The helical face of this DUF1878 family protein poses a mixed chemical problem. Exposed aromatic rings sit among charged side chains, most of them acidic, so a binder has to cover greasy surface while making up for the water it takes from the polar groups nearby.

Target sequence: MVNTLESLTEPLIRIRLELLYTELLECHPEYNQLSAETDQYFKTLRDALPDQLQHTVFLYEDAQFSLQSILERSIYIQGFKDALQLFSELQNSSI

The starting design is a 94-residue minibinder: MSRQEEILEILEDALEYLEENPDLSAEEIIEVVGDALEEAMEIADEEELEPLLIFYRFLEHAVLRGKIRDGNSRPAVDLMEFAVDYMEKKFENQ

Predicted complex (target, then binder):
Amino acid sequence: MVNTLESLTEPLIRIRLELLYTELLECHPEYNQLSAETDQYFKTLRDALPDQLQHTVFLYEDAQFSLQSILERSIYIQGFKDALQLFSELQNSSI
Amino acid sequence: MSRQEEILEILEDALEYLEENPDLSAEEIIEVVGDALEEAMEIADEEELEPLLIFYRFLEHAVLRGKIRDGNSRPAVDLMEFAVDYMEKKFENQ
Repeated sequence: MVNTLESLTEPLIRIRLELLYTELLECHPEYNQLSAETDQYFKTLRDALPDQLQHTVFLYEDAQFSLQSILERSIYIQGFKDALQLFSELQNSSI
Repeated sequence: MSRQEEILEILEDALEYLEENPDLSAEEIIEVVGDALEEAMEIADEEELEPLLIFYRFLEHAVLRGKIRDGNSRPAVDLMEFAVDYMEKKFENQ
């Protein structure tokens, strides 16, 4: 169920996420270090697994990326909704 | 040359190109990997297509997360090495 608002905001959300990831890598040393370490740890594990588990780990990685993408968009949208609700509540309180 | 050998040649040629050209821009790196995966997918059968699509999604994930940068082909090399190794083992088990 896709509405016009979601269709218009989806490209915007992707651009905002790209900018946030760039900022994290450039300006957040702990994120940058952990991102690199996690990549290396996973590569080490993947390279050490026997052949019969390679398909499973392949699908696991794909599923994890998909889950992360869903979560990122959901969190962004929820944060936006929460900000609108907070603004609405502040307006009511000032009256 | 068999379809499987052709797929491996496409992927291996892209890997070699990345290794031989360490100073590519991020856009050029993405194009090399993306074009190789798309070319392989054009000749793939149904069983070969699934893993190639997943490797393409891995590329997209790396792009979104800013992992592909000018003059740094290591993430793309790692991806293509994984793709070649995975597909070789898949073909050996068929």

Every structure and binding effect here is computed, and none is measured. Swaps always refer to the binder, and each candidate is built on and compared with the working design, the best one so far. Both chains have an F58.

## Candidate 1: E50N

Binder E50, on helix 3, only grazes target H55 and L59. Honestly, the E50N mutant looks like a big step backward in predicted binding, and it is dropped. No reliable bound arrangement emerges, and such faint contacts do not explain why.

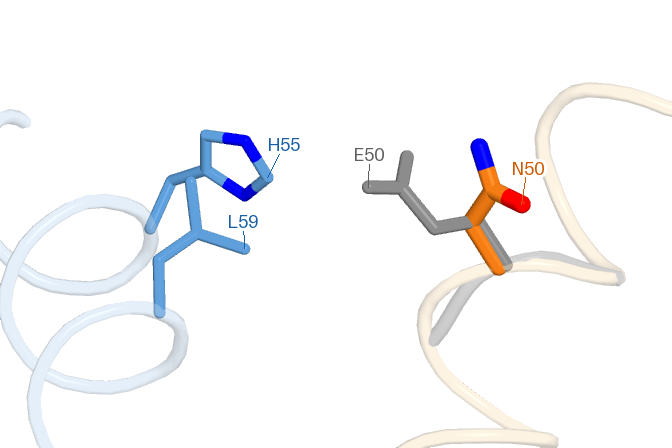
E50N overlaid on the earlier pose near target H55 and L59, with the old side chain gray, the new one orange and target residues blue. Each close-up shows one of several predicted models, with close polar atoms joined by dashes; the description keeps to bonds found in a majority of the models.

## Candidate 2: F55L

Binder F55, also on helix 3, rests against target F58. F55L is expected to raise affinity and becomes the working design. Leucine keeps the contact, and binder L64 now reaches target Y21. A smaller hydrophobic side chain may let the helix settle more closely.

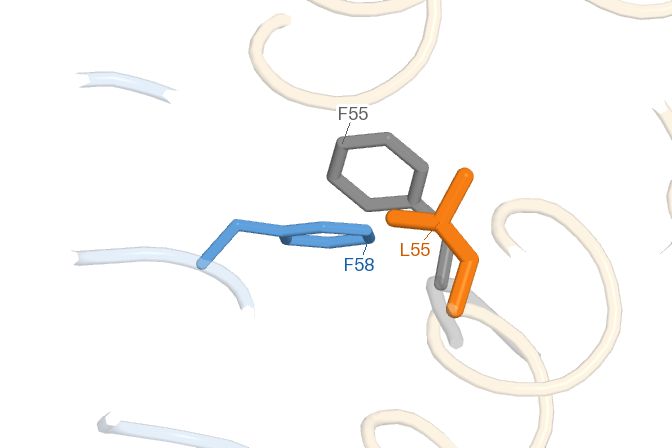
F55L beside target F58.

## Candidate 3: H61W

Binder H61 lies against target F65, further along helix 3. Variant H61W, modelled against the target, shows a large loss in affinity and is set aside. It has no dependable placement, perhaps because the bulky indole does not fit where histidine does.

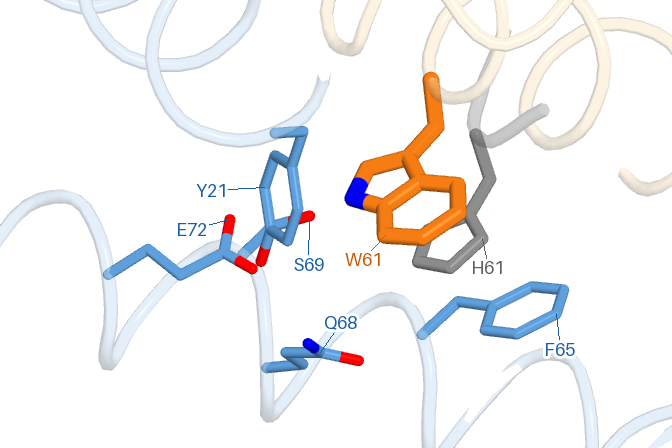
H61W overlaid on the earlier pose, with target Y21, F65, Q68, S69 and E72.

## Candidate 4: P51L

Binder P51, early in helix 3, touches target F58. Flagging P51L: its predicted binding is probably indistinguishable from that of the working design, which keeps proline. Leucine meets the same ring, suggesting that either nonpolar side chain can serve.

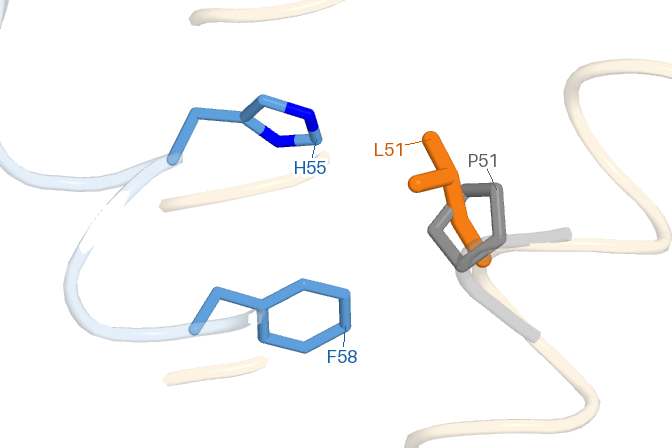
P51L near target H55 and F58.

## Candidate 5: R65V

Binder R65, on helix 3, lies along target Y21 and Q68, hydrogen bonds to both and forms a salt bridge with E72. Honestly, R65V looks far weaker in the prediction and is discarded. The complex becomes uncertain. Short, nonpolar valine presumably can neither reach these partners nor satisfy their polar groups.

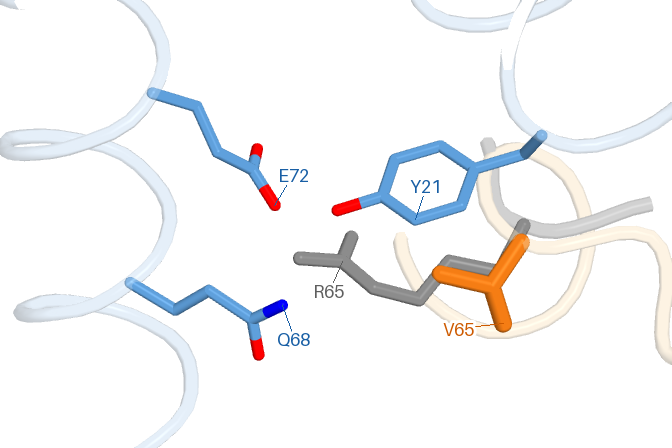
R65V overlaid on the earlier pose, facing target Y21, Q68 and E72.

## Candidate 6: I54Y

Binder I54, on helix 3, nestles against target F58 and D62. I54Y is expected to lower affinity, so isoleucine stays. The binding geometry is unresolved, but a long, rigid ring may crowd a spot suited to a compact side chain.

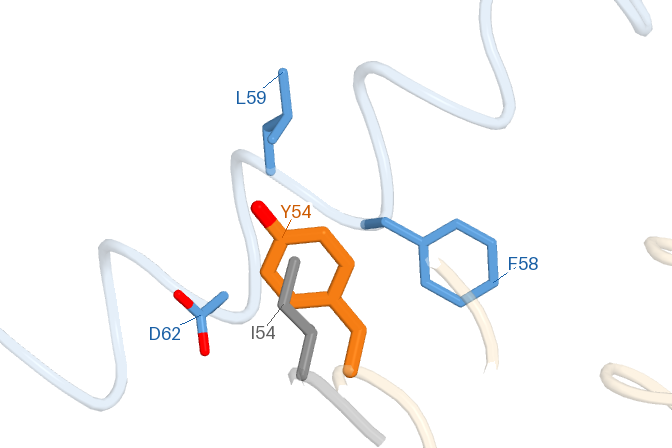
I54Y beside target F58, L59 and D62.

## Candidate 7: K67T

From the loop after helix 3, binder K67 hydrogen bonds to target S35 and pairs with D39. Variant K67T gives a steep loss in computed affinity and is rejected. No trustworthy complex results. Threonine lacks the reach and charge that probably tether this loop to the target.

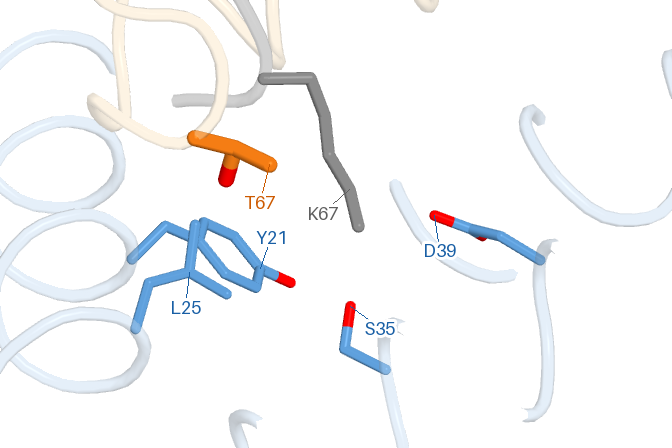
K67T overlaid on the earlier pose, with target Y21, L25, S35 and D39.

## Candidate 8: R57N

Binder R57, on helix 3, forms a salt bridge with target D62. Flagging R57N as probably looser than the working design in the model; arginine stays. Asparagine still hydrogen bonds to D62, but a neutral amide seems a poorer partner for this acidic patch.

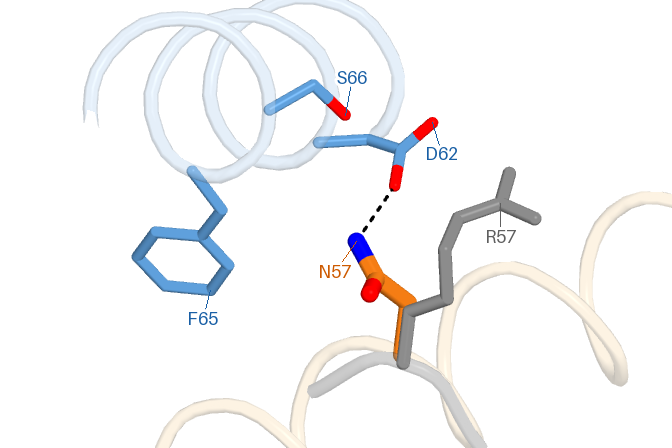
R57N near target D62, F65 and S66.

## Candidate 9: F82Y

On helix 4, binder F82 sits against target R46 and F58. Honestly, F82Y looks like a major improvement in predicted binding, and it joins the working design. Tyrosine keeps both contacts, while binder L64 loses touch with target Y21. The hydroxyl may suit the polar surroundings of R46, but no new hydrogen bond appears, so the size of the gain is unexplained.

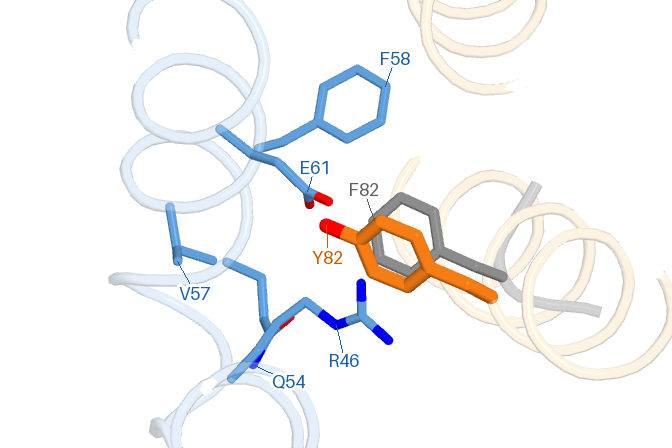
F82Y among target R46, Q54, V57, F58 and E61.

## Candidate 10: P51K+F58L+K67P+Y82W

Binder P51, F58 and Y82 all touch target F58. Binder F58 also meets E61, D62 and F65, Y82 meets R46, and K67 holds S35 and D39. Together these swaps are expected to lower affinity sharply, and none is kept. No convincing docking is found. Disturbed packing around the target ring and the loss of the loop's charge could both contribute.

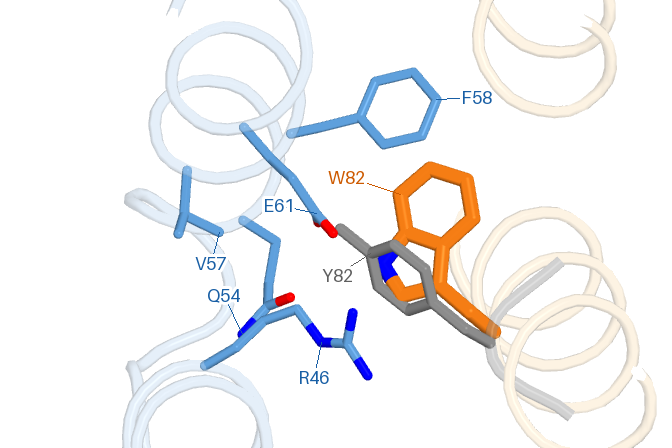
Y82W overlaid on the earlier pose, among target R46, Q54, V57, F58 and E61.

## Candidate 11: F58K

Binder F58, in the middle of helix 3, spans target F58, E61, D62 and F65. Variant F58K shows a loss in modelled affinity, so phenylalanine stays. Lysine still touches both target rings, hydrogen bonds to the backbone of target F58 and pairs with E61. Elsewhere, binder D78 trades packing for a salt bridge with target K43, and binder K89 loses its packing against D51. The new polar bonds apparently cannot replace a broad aromatic face.

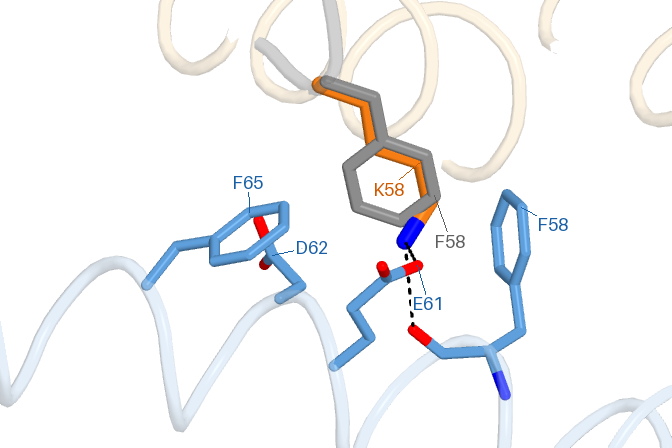
F58K with target F58, E61, D62 and F65.

## Candidate 12: Q4K+P51I+L64K+R65K

Binder Q4, on helix 1, has no lasting target contact. On helix 3, P51 touches target F58, L64 touches E18, and R65 engages Y21, Q68 and E72. Flagging this set as probably tighter in the prediction; all four swaps enter the working design.

K4 stays clear of the target and I51 keeps the F58 contact. K64 lies against E18 and Y21, hydrogen bonds to S69 and takes over the E72 salt bridge, while K65 rests on Y21 and hydrogen bonds to Q68. Lysine's greasy stem and charged tip plausibly suit this patch, though no swap can be credited alone.

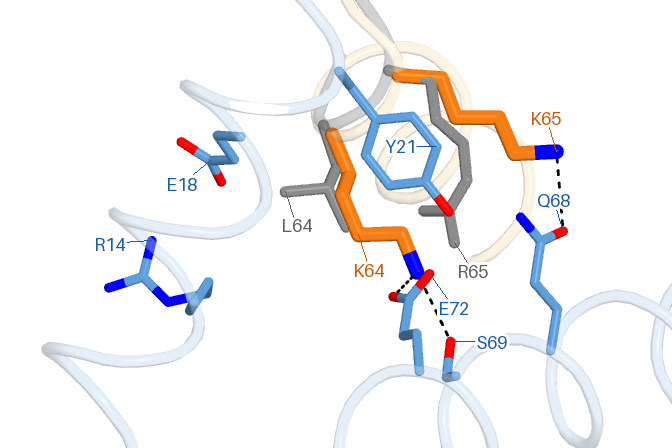
L64K+R65K near target R14, E18, Y21, Q68, S69 and E72.

## Candidate 13: H61R+Y82E+Y86E+K89S

Binder H61 touches target F65. Along helix 4, Y82 meets target R46 and F58, Y86 packs against F58 and H55 and hydrogen bonds to the latter, and K89 pairs with D51. Honestly, this mutant looks like a step backward in computed binding, and it is left behind.

R61 keeps F65 and adds hydrogen bonds to Q68 and S69, and E86 retains the tyrosine's partners. E82 still touches F58 and pairs with R46 but sits close to the like-charged E61, while S89 lets go of the target. Repulsion, reduced aromatic cover and the missing D51 bridge may outweigh the additions.

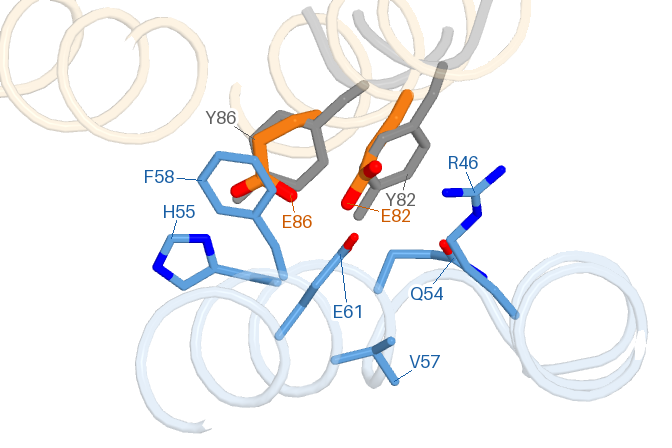
Y82E+Y86E with target R46, Q54, H55, V57, F58 and E61.

## Candidate 14: R57Q+F58W+K65H+K67P

Binder R57 pairs with target D62, and binder F58 spans target F58, E61, D62 and F65. K65 meets Y21 and Q68, and K67 holds S35 and D39. The combination is expected to cut affinity heavily and is not adopted. Its position on the target is uncertain. Stripping positive charge while enlarging a central ring could spoil both attraction and fit.

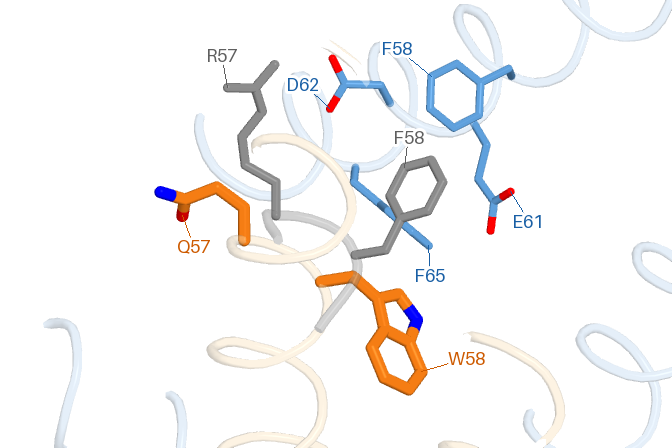
F58W+R57Q overlaid on the earlier pose, with target F58, E61, D62 and F65.

## Candidate 15: H61K+K67Q+Y82D+K89P

The old binder residues contact target F65 (H61), S35 and D39 (K67), R46 and F58 (Y82), and D51 (K89). This variant shows a large drop in predicted affinity, and the working design stands.

The binder shifts. K61 touches F65 and pairs with E61, Q67 only hydrogen bonds to D39, D82 pairs with R46 but leaves F58, and P89 disengages. Binder R57 gains target F65 as binder F58 loses it, K65 leaves Y21 for D39, and K64 loses its bond to S69. The new salt bridges seem not to repay the disrupted packing, and proline may also distort helix 4.

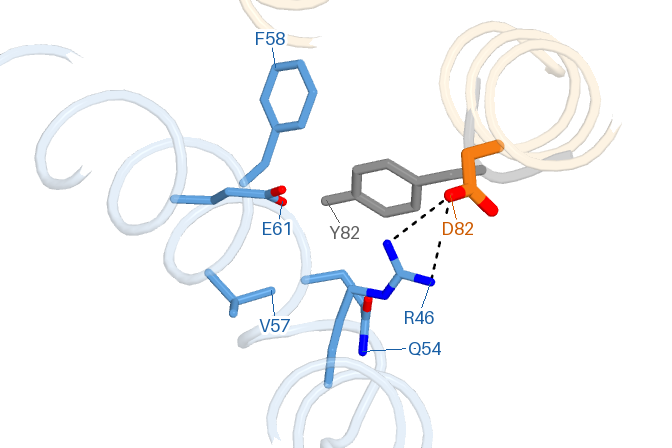
Y82D among target R46, Q54, V57, F58 and E61.

## Candidate 16: D78P

Binder D78, on helix 4, leans against target K43. Flagging D78P as probably much looser by computation; aspartate stays. No well-defined complex emerges. Proline removes an acid beside a lysine and lacks a backbone NH, so either charge or helix shape could be responsible.

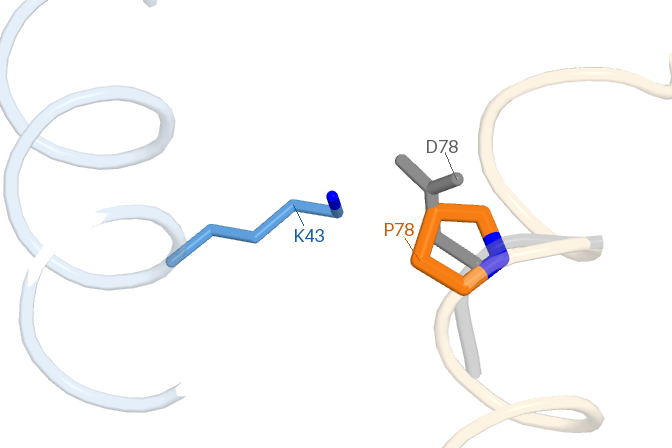
D78P overlaid on the earlier pose, beside target K43.

## Candidate 17: K89R

Binder K89, late in helix 4, pairs with target D51. Honestly, K89R looks like a wash in the model, and lysine is retained. Arginine keeps the salt bridge and also touches Q54, suggesting that either long cation will do.

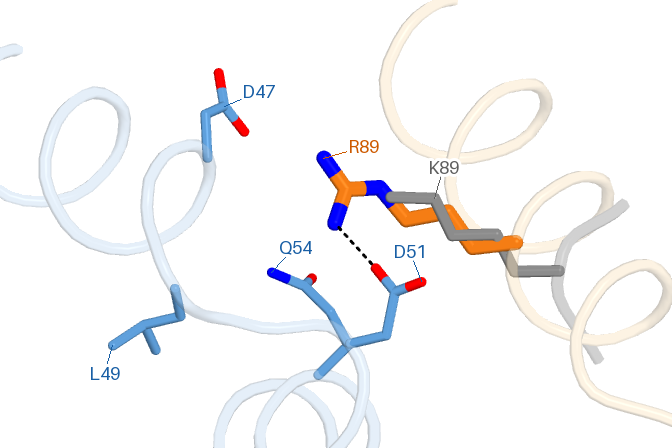
K89R near target D47, L49, D51 and Q54.

## Candidate 18: K4E+H61L+Y82E+Y86E

Binder K4 has no persistent partner, H61 touches target F65, Y82 meets R46 and F58, and Y86 meets H55 and F58. These swaps are expected to lower affinity greatly and are not carried forward.

E4 stays away from the target and L61 keeps F65. E82 touches F58 and pairs with R46, again close to E61, while E86 keeps F58 and the H55 hydrogen bond but no longer packs against H55. Binder D78 gains a salt bridge to K43, and K64 loses its bond to S69. Trading rings for acids on an acidic surface is a likely cost, though the swaps are not separated.

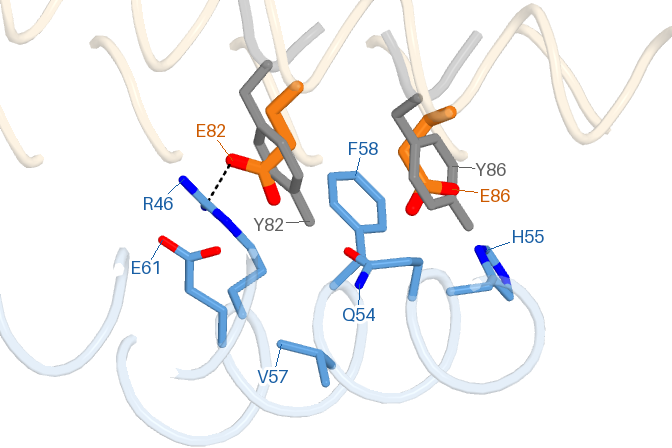
Y82E+Y86E beside target R46, Q54, H55, V57, F58 and E61.

## The resulting design

The best design overall is candidate 12, which differs from the start by Q4K+P51I+F55L+L64K+R65K+F82Y. It is predicted to bind far better than the starting design, with a confidently modelled interface.

Final sequence: MSRKEEILEILEDALEYLEENPDLSAEEIIEVVGDALEEAMEIADEEELEILLILYRFLEHAVKKGKIRDGNSRPAVDLMEYAVDYMEKKFENQ

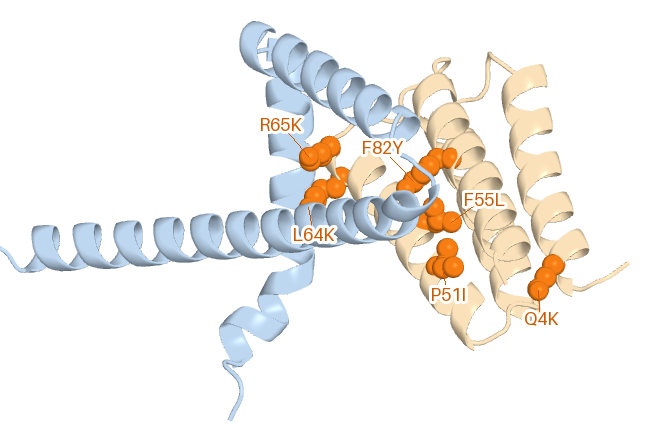
The whole final complex, with the target pale blue, the binder pale orange and side chains that differ from the start as orange spheres.

## What this target wants

The predictions favor a close nonpolar wrap around target F58, built from binder helices 3 and 4. That means a nonpolar residue at binder position 51, isoleucine over tyrosine at 54, leucine over phenylalanine at 55, phenylalanine at 58 and tyrosine at 82. Binder Y86 completes the wrap and bonds to target H55, though it is only ever swapped in combination. At binder position 61, no tested variant improves on histidine against target F65.

Around this core, the predictions favor long, positive side chains on the binder: R57 for target D62, K67 for S35 and D39, K64 and K65 for the patch of E18, Y21, Q68, S69 and E72, and lysine or arginine at 89 for D51. The binder's acids at 50 and 78 are best kept, although the reason at 50 is unclear.

They disfavor bulky rings at 54 and 61, short neutral residues at 57, 65 and 67, and proline at 78. Every candidate that trades an aromatic at 58, 82 or 86 for a charged residue is predicted to bind less well, even when it gains a salt bridge.